# Mutations in a nanobody against an FeS cluster biogenesis protein

The target is an FeS cluster biogenesis domain-containing protein from Bacillaceae.

Target sequence: MTIKIDQNAFKWFEQEFDTPKPFHIRLYPQYAGFGDKNKGYSLAFSLEAPAIAAEQQEIDGITFFVESNDTWFFDETDVELKLSDISGELFANYIEHN

Starting nanobody binder, numbered sequentially: EVQLVESGGGVVQPGGSLRLSCAASGFTFNIGRMYWYRQAAGIERELIASISYSFIRLYVDSVKGRFTISRDNSENTMYLQMNSLRAEDTGLYYCARRVVDDDGDEDDKLSFKNYWGQGTLVTVSS

Predicted structure:
């Protein structure tokens, strides 16, 4: 799997935290009781340093990563982080490896 | 106009739990991201967690694993479940709502406005 961050989503993350670069953002599953991907789990983010990252992507001083223990949530997909032009909401697009 | 009302603050012992609520109302049915901030005495207000309408959550490191943000979109209410509370969690907890301010923005930078509640006090002491 790979992590792709759209330009507007990246700008959103730059503004979201009041922390000087460089910093790390973990992508991980959190149980929510709802969700289309891996029933009951949804994507969550945390500002934290990696321990044993399976995948990572650095852009302009921000590193986005997935821990090896969390790869099951993403399985055979790539994740693309995007920002809605209408709502200003961050969302994830999961792209199947076929 | 957006109105935000926090509740659920109180005094707890270290290791204890509290559940905060934020009820949102207004003319705009805002499906945007909602936020929890906190402010300790003498410190600037800091982000601790946020949640999108589609339940995508964000936490800062200091609360991850101890706090859980959630929302009920049918009730326009957001919650913060705070477990394993520590003395450093003491502060005034605000909910906030961010809406897109598209005045003059092209595609260089999205502008946002924040709406704030009055805050609810959490005190963690023995």
């Amino acid at each position: 799997m790979t992590i792709k961050i759209d330009q507007n989503a990246f700008k959103w993350f730059e503004q979201e935290f009041d922390t000087p670069k460089p910093f790390h953002i973990r992508l991980y599953p959190q149980y929510a009781g709802f969700g289309d991907k891996n029933k009951g789990y949804s994507l969550a983010f945390s500002l934290e340093a990696p321990a044993i990252a399976a995948e990572q992507q650095e852009i302009d001083g921000i590193t986005f990563f997935v821990e090896s223990n969390d790869t099951w949530f993403f399985d055979e997909t790539d994740v693309e982080l995007k920002l809605s032009d209408i709502s200003g909401e961050l969302f994830a697009n999961y792209i199947e490896h076929n | 106009e957006v109105q935000l009302v926090e509740s659920g603050g109180g005094v707890v012992q270290p290791g204890g739990s509290l559940r905060l609520s934020c009820a949102a109302s207004g003319f705009t049915f805002n499906i945007g991201r909602m936020y929890w901030y906190r402010q300790a005495a003498g410190i600037e207000r800091e982000l601790i967690a946020s949640i999108s309408y589609s339940f995508i959550r964000l936490y800062v490191d200091s609360v991850k694993g101890r706090f859980t943000i959630s929302r009920d979109n049918s009730e326009n209410t957001m919650y913060l479940q705070m477990n394993s509370l520590r003395a450093e969690d003491t502060g005034l907890y605000y909910c906030a709502r961010r809406v897109v301010d598209d005045d003059g923005d092209e595609d260089d930078k999205l502008s946002f406005k924040n709406y704030w509640g009055q805050g609810t006090l959490v005190t963690v002491s023995s």

All structures and binding outcomes here are computed predictions, not measurements.

## Trial 1: Ser52→Lys and Tyr59→Val

Is predicted binding gained or reduced with Ser52→Lys and Tyr59→Val? Reduced, so the starting binder remains the working design. Valine cannot reproduce tyrosine's side-chain hydrogen bond to target Gln30, and lysine adds bulk near target Glu89 and Leu90. No reliable pose emerges, and either mutation could be responsible.

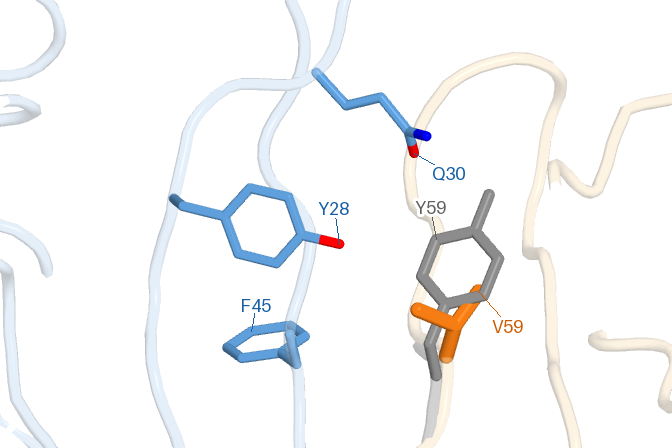
Tyr59→Val is overlaid on the earlier pose, old side chain gray and new orange, with target Tyr28, Gln30 and Phe45 blue. Only one of the repeated predictions is pictured each time, with dashes for its possible hydrogen bonds; only those that persist from model to model count as bonds in the text.

## Trial 2: Ile31→Val and Tyr59→Asn

Were the binder to carry Ile31→Val and Tyr59→Asn, how would it fare? Likely better, and both are kept. Binder Asn59 retains hydrogen bonds to target Gln30 and Phe45, loses one to Leu47, and adds Tyr28 and Ser46 as partners. Binder position 31 stays peripheral, so this polar network is the likelier cause, though neither mutation is tested alone.

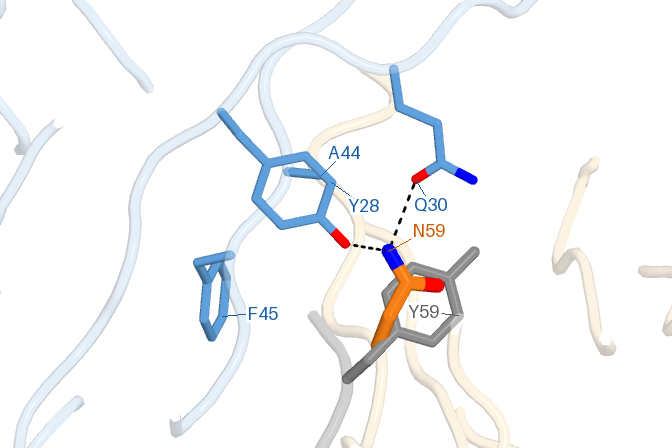
Tyr59→Asn is shown with target Tyr28, Gln30 and Phe45.

## Trial 3: Lys109→Pro

Could you help me understand how Lys109→Pro affects recognition? Predicted recognition suffers, and lysine stays. This CDR3 lysine only grazes target Gln15 and the variant cannot be placed reliably, so contacts offer no explanation.

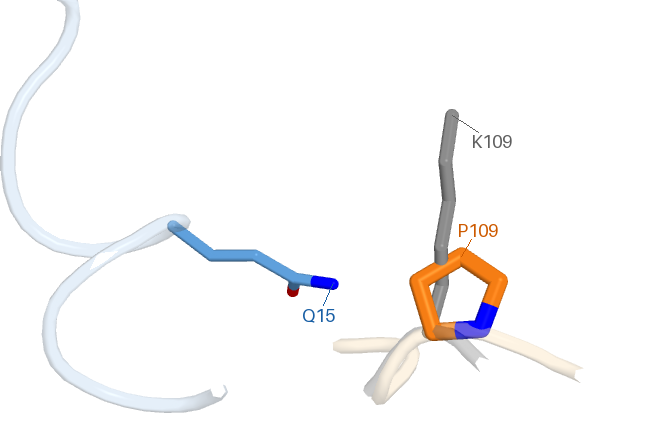
Lys109→Pro appears with target Gln15.

## Trial 4: Arg57→Met

Is modelled binding gained or reduced with Arg57→Met? Gained, and methionine joins the working design. This CDR2 position keeps its backbone pairing with target strand residues Leu43 and Phe45. It trades a hydrogen bond to target Ser42 for packing against Ser42 and Ala32, alongside Gln30 and Ala44, suggesting that this patch suits a flexible, uncharged side chain.

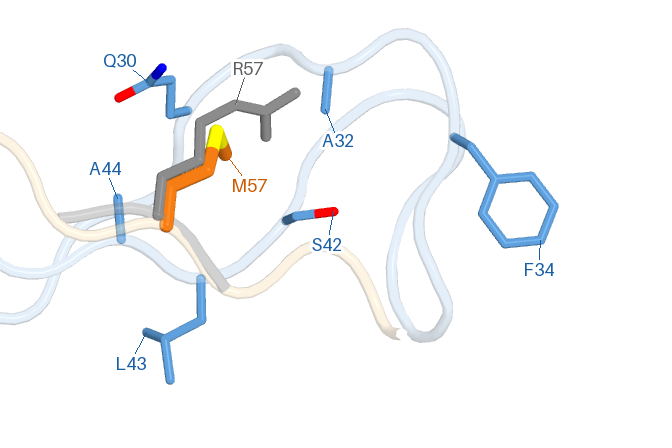
Arg57→Met is shown with target Gln30, Ala32, Ser42 and Ala44.

## Trial 5: Gly32→Asn and Asn59→Val

How would a binder carrying Gly32→Asn and Asn59→Val compare with the working design? Likely far worse, so neither is kept. Valine preserves backbone pairing with target Phe45 but loses the hydrogen bonds to Tyr28, Gln30 and Ser46. That plausibly explains the drop, although replacing the binder's glycine could also strain CDR1.

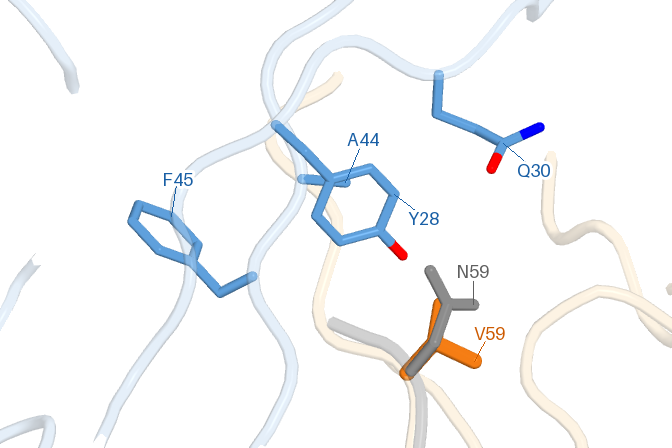
Asn59→Val appears with target Tyr28, Gln30 and Phe45.

## Trial 6: Arg33→Ser and Tyr35→Met

What do Arg33→Ser and Tyr35→Met do to recognition? It is predicted to suffer greatly, and both are dropped. Serine loses arginine's packing against target Trp12, while methionine loses tyrosine's hydrogen bond to target Glu16. CDR1 gives up two holds on one helix, and their costs cannot be separated here.

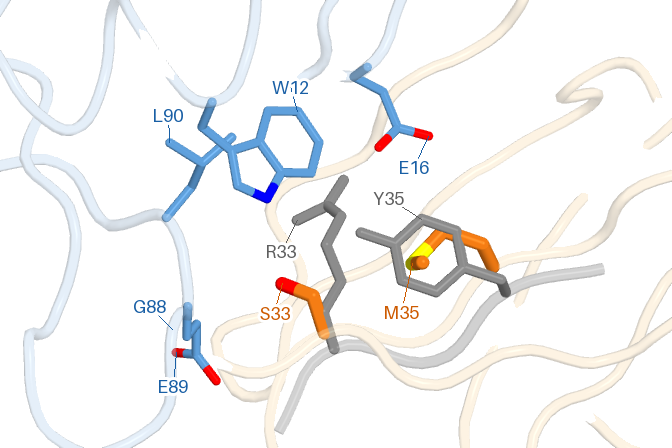
Arg33→Ser and Tyr35→Met appear with target Trp12, Glu16 and Glu89.

## Trial 7: Leu58→Glu

Does Leu58→Glu raise or lower predicted binding? It lowers it sharply, so leucine stays. Leucine rests against target Glu16 and Phe17. The variant has no dependable pose, but burying a carboxylate beside another acid and an aromatic ring is probably costly.

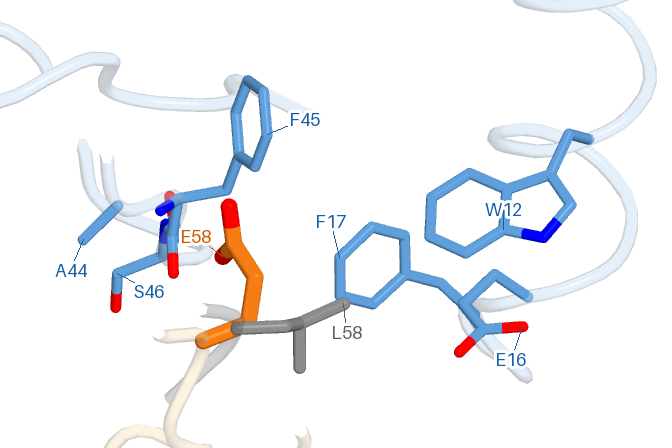
Leu58→Glu is overlaid on the earlier pose near target Trp12, Glu16 and Phe17.

## Trial 8: Leu58→Ile

Were the binder to carry Leu58→Ile, how would it fare? Likely on par with the working design, which keeps leucine. Isoleucine still meets target Phe17 and exchanges Glu16 for Trp12 and Phe45. This aromatic patch apparently accepts either hydrophobic shape.

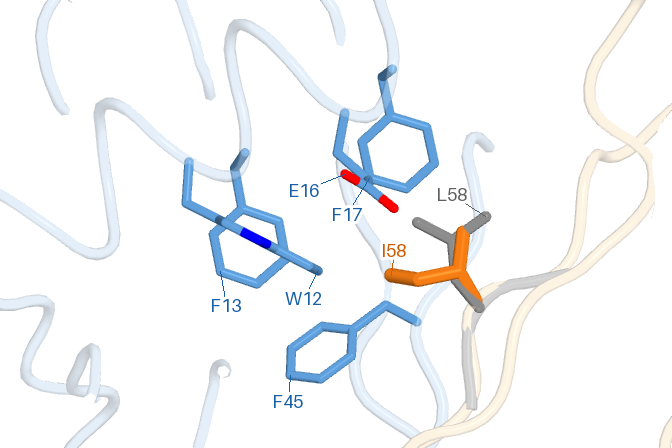
Leu58→Ile is shown with target Trp12, Phe17 and Phe45.

## Trial 9: Asn59→Asp

Can you explain the effect of Asn59→Asp on recognition? Modelled recognition suffers badly, so asparagine stays. Its amide can both donate and accept hydrogen bonds beside target Tyr28 and Gln30. Aspartate is similar in size but charged and only accepts, a plausible cause that stays uncertain without a reliable pose.

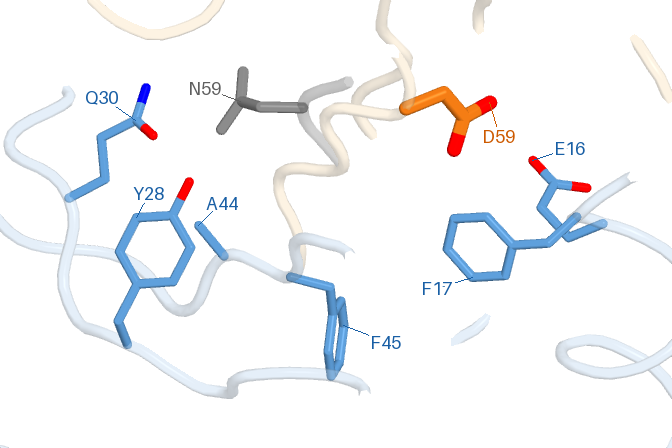
Asn59→Asp is overlaid on the earlier pose near target Tyr28, Gln30 and Phe45.

## Trial 10: Arg98→Tyr

Is predicted binding gained or reduced with Arg98→Tyr? Reduced, and arginine remains. This CDR3 arginine forms a salt bridge with target Glu16, whereas tyrosine finds no lasting contact. The acidic helix residue seems to favor a positive partner.

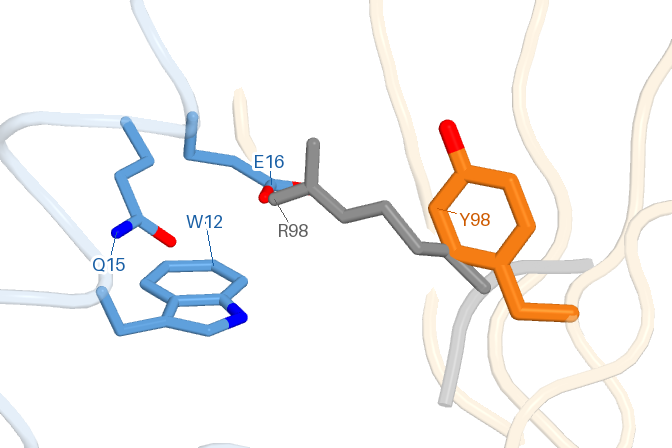
Arg98→Tyr appears with target Trp12, Gln15 and Glu16.

## Trial 11: Arg33→Thr and Phe55→Gly

How would the binder fare with Arg33→Thr and Phe55→Gly? Likely worse, so both are discarded. Threonine hydrogen-bonds to target Glu89 and glycine makes a backbone hydrogen bond to target Ser42. These apparently fail to repay the old side chains' packing against target Trp12 and Phe34.

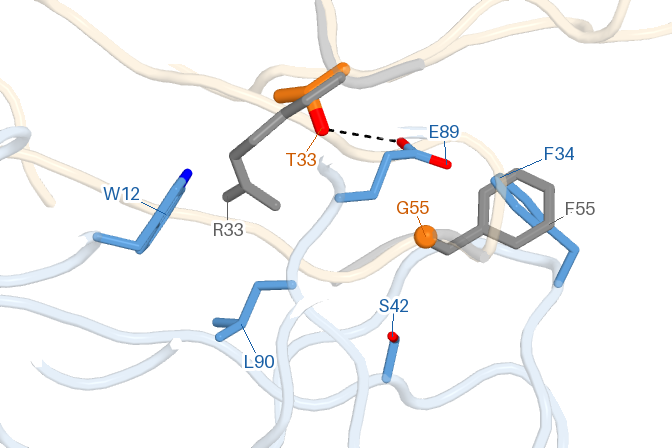
Arg33→Thr and Phe55→Gly appear with target Trp12, Phe34, Ser42 and Glu89.

## Trial 12: Ser52→Thr and Leu58→Ile

How do Ser52→Thr and Leu58→Ile affect recognition? Predicted recognition falls steeply, and neither is kept. Leu58→Ile alone is neutral, which implicates threonine or the combination. Binder Ser52 sits against target Glu89, where an extra methyl group may not fit, though no trustworthy pose confirms this.

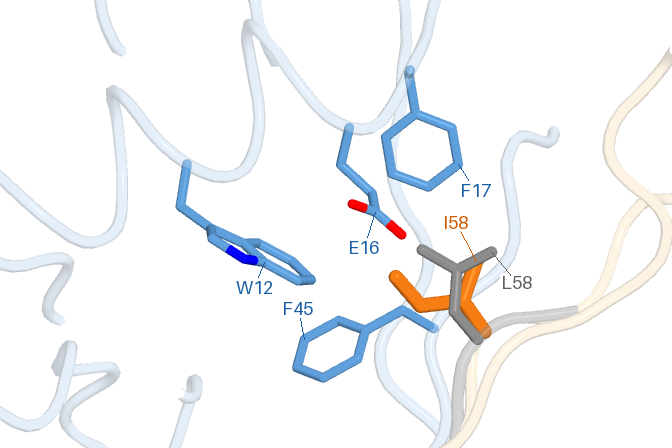
Leu58→Ile appears with target Trp12, Glu16, Phe17 and Phe45.

## Trial 13: Phe55→Gly

Is computed binding gained or reduced with Phe55→Gly alone? Reduced, so phenylalanine stays. Glycine again exchanges packing against target Phe34 for a backbone hydrogen bond to Ser42. With binder Arg33 intact, the result suggests that contact between the two aromatic rings matters in itself.

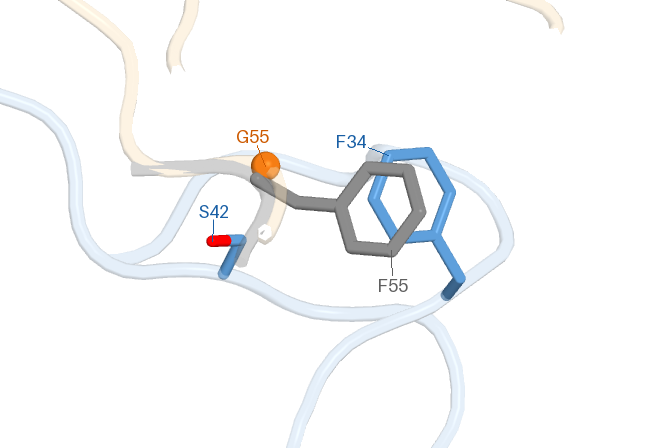
Phe55→Gly is shown with target Phe34 and Ser42.

## Trial 14: Ile56→Asn

Were the binder to carry Ile56→Asn, how would it compare? Likely far worse, and isoleucine remains. It nestles among target strand residues Leu43, Phe45, Leu90, Phe91 and Ala92. The variant finds no convincing pose, probably because a polar amide is poorly suited to this hydrophobic pocket.

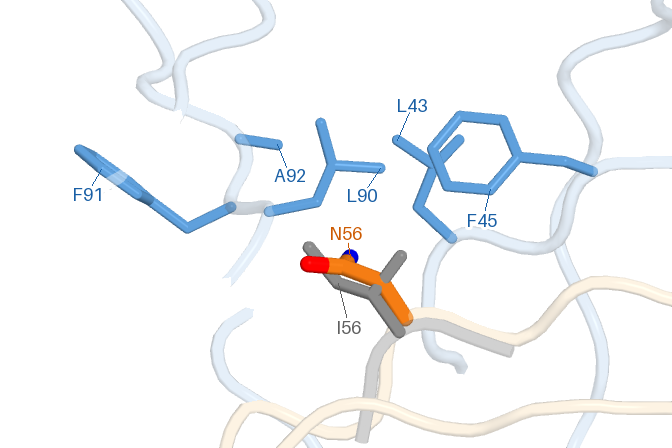
Ile56→Asn appears with target Leu43, Phe45, Leu90, Phe91 and Ala92.

## Trial 15: Tyr35→Phe

Could you tell me what Tyr35→Phe does to recognition? It is expected to suffer severely, so tyrosine stays. Removing just the hydroxyl eliminates the hydrogen bond to target Glu16, and the ring no longer holds steady contact. That bond appears important, consistent with trial 6.

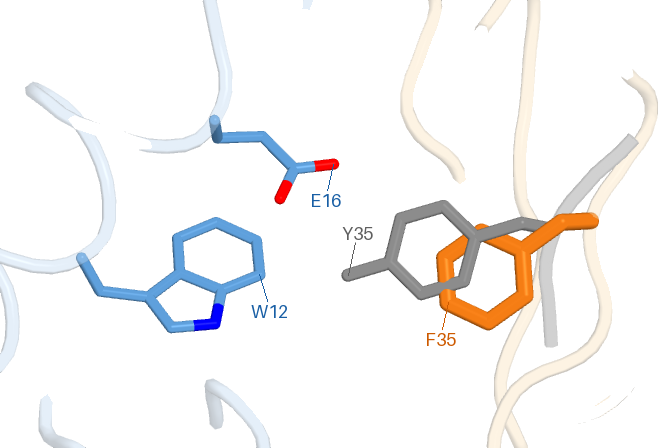
Tyr35→Phe is shown with target Trp12 and Glu16.

## Trial 16: Lys109→Pro

Is predicted binding gained or reduced with Lys109→Pro in the present working design? Gained, and proline is kept. Where lysine only brushes target Gln15, proline packs against target Leu83 and may stiffen CDR3. Binder Arg33 also gains a salt bridge to target Glu89, while a few other contacts lapse. Only Arg57→Met distinguishes this variant from that of trial 3, so proline's benefit seems to depend on its background.

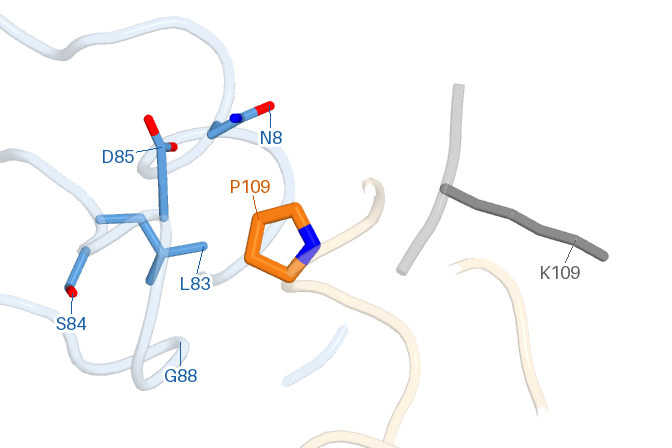
Lys109→Pro appears near target Asn8, Leu83 and Gly88, with the old binder overlaid on the new pose.

## Trial 17: Ser50→Lys

How would the binder fare with Ser50→Lys? Likely far worse, so serine remains. Serine makes only glancing contact with target Glu16. Lysine offers a complementary charge but may be too long for the space, a tentative explanation since the variant cannot be placed reliably.

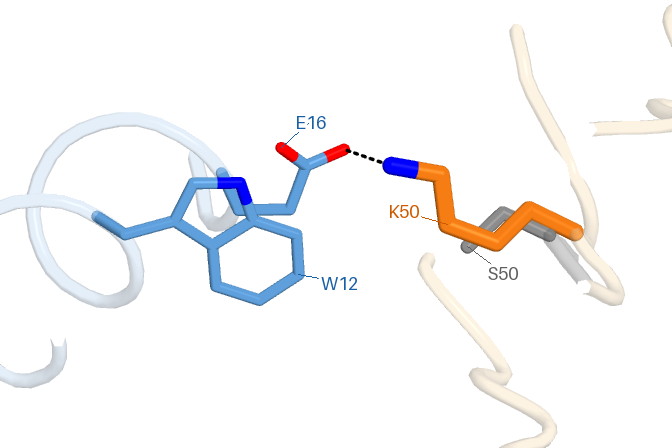
Ser50→Lys is shown with target Trp12 and Glu16.

## Trial 18: Leu110→Phe and Phe112→Tyr

What effect do Leu110→Phe and Phe112→Tyr have on recognition? Predicted recognition suffers, and neither is kept. Binder position 110 still meets target Lys11, Trp12 and Leu83 but swaps Gln15 for Asn8, while binder position 112 stays marginal. Binder Leu58 also loses its packing against target Glu16. These small shifts do not clearly explain the result.

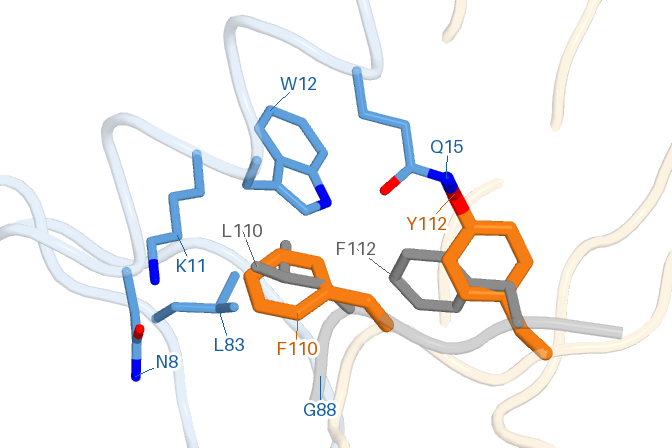
Leu110→Phe and Phe112→Tyr appear with target Asn8, Lys11, Trp12, Gln15 and Leu83.

## What this target wants from a binder

The best design carries Ile31→Val, Arg57→Met, Tyr59→Asn and Lys109→Pro. It is predicted to bind far better than the start, with moderate confidence in its interface.

Final sequence: EVQLVESGGGVVQPGGSLRLSCAASGFTFNVGRMYWYRQAAGIERELIASISYSFIMLNVDSVKGRFTISRDNSENTMYLQMNSLRAEDTGLYYCARRVVDDDGDEDDPLSFKNYWGQGTLVTVSS

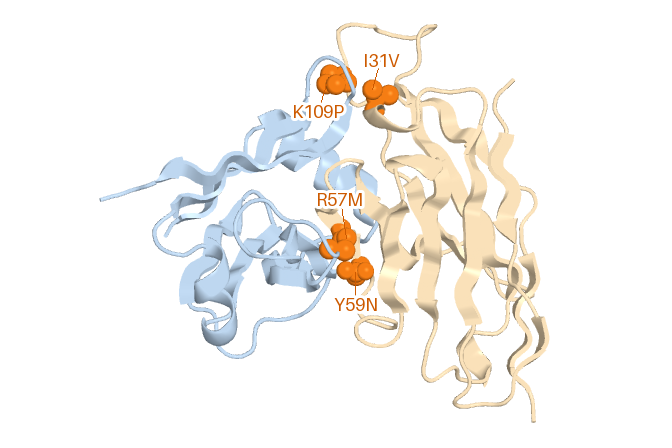
The whole complex shows the target in pale blue, the binder in pale orange and the mutated side chains as orange spheres.

The predictions favor a binder whose CDR2 pairs its backbone with the target strand at Leu43 and Phe45. Along that binder segment, they favor aromatic Phe55, hydrophobic Ile56, methionine over arginine at 57, leucine or isoleucine at 58, and a neutral, hydrogen-bonding asparagine at 59.

On the target helix, Glu16 is best served by the hydroxyl of binder Tyr35 and the charge of binder Arg98. Binder Arg33 and Leu110 cover target Trp12, and binder Pro109, against target Leu83, helps when binder Met57 is present.

The predictions disfavor a polar amide at binder position 56, acids at 58 or 59, lysine at 50, and removal of the ring at 55 or the hydroxyl at 35. Larger side chains at 52 also look risky, though that evidence comes only from paired mutations.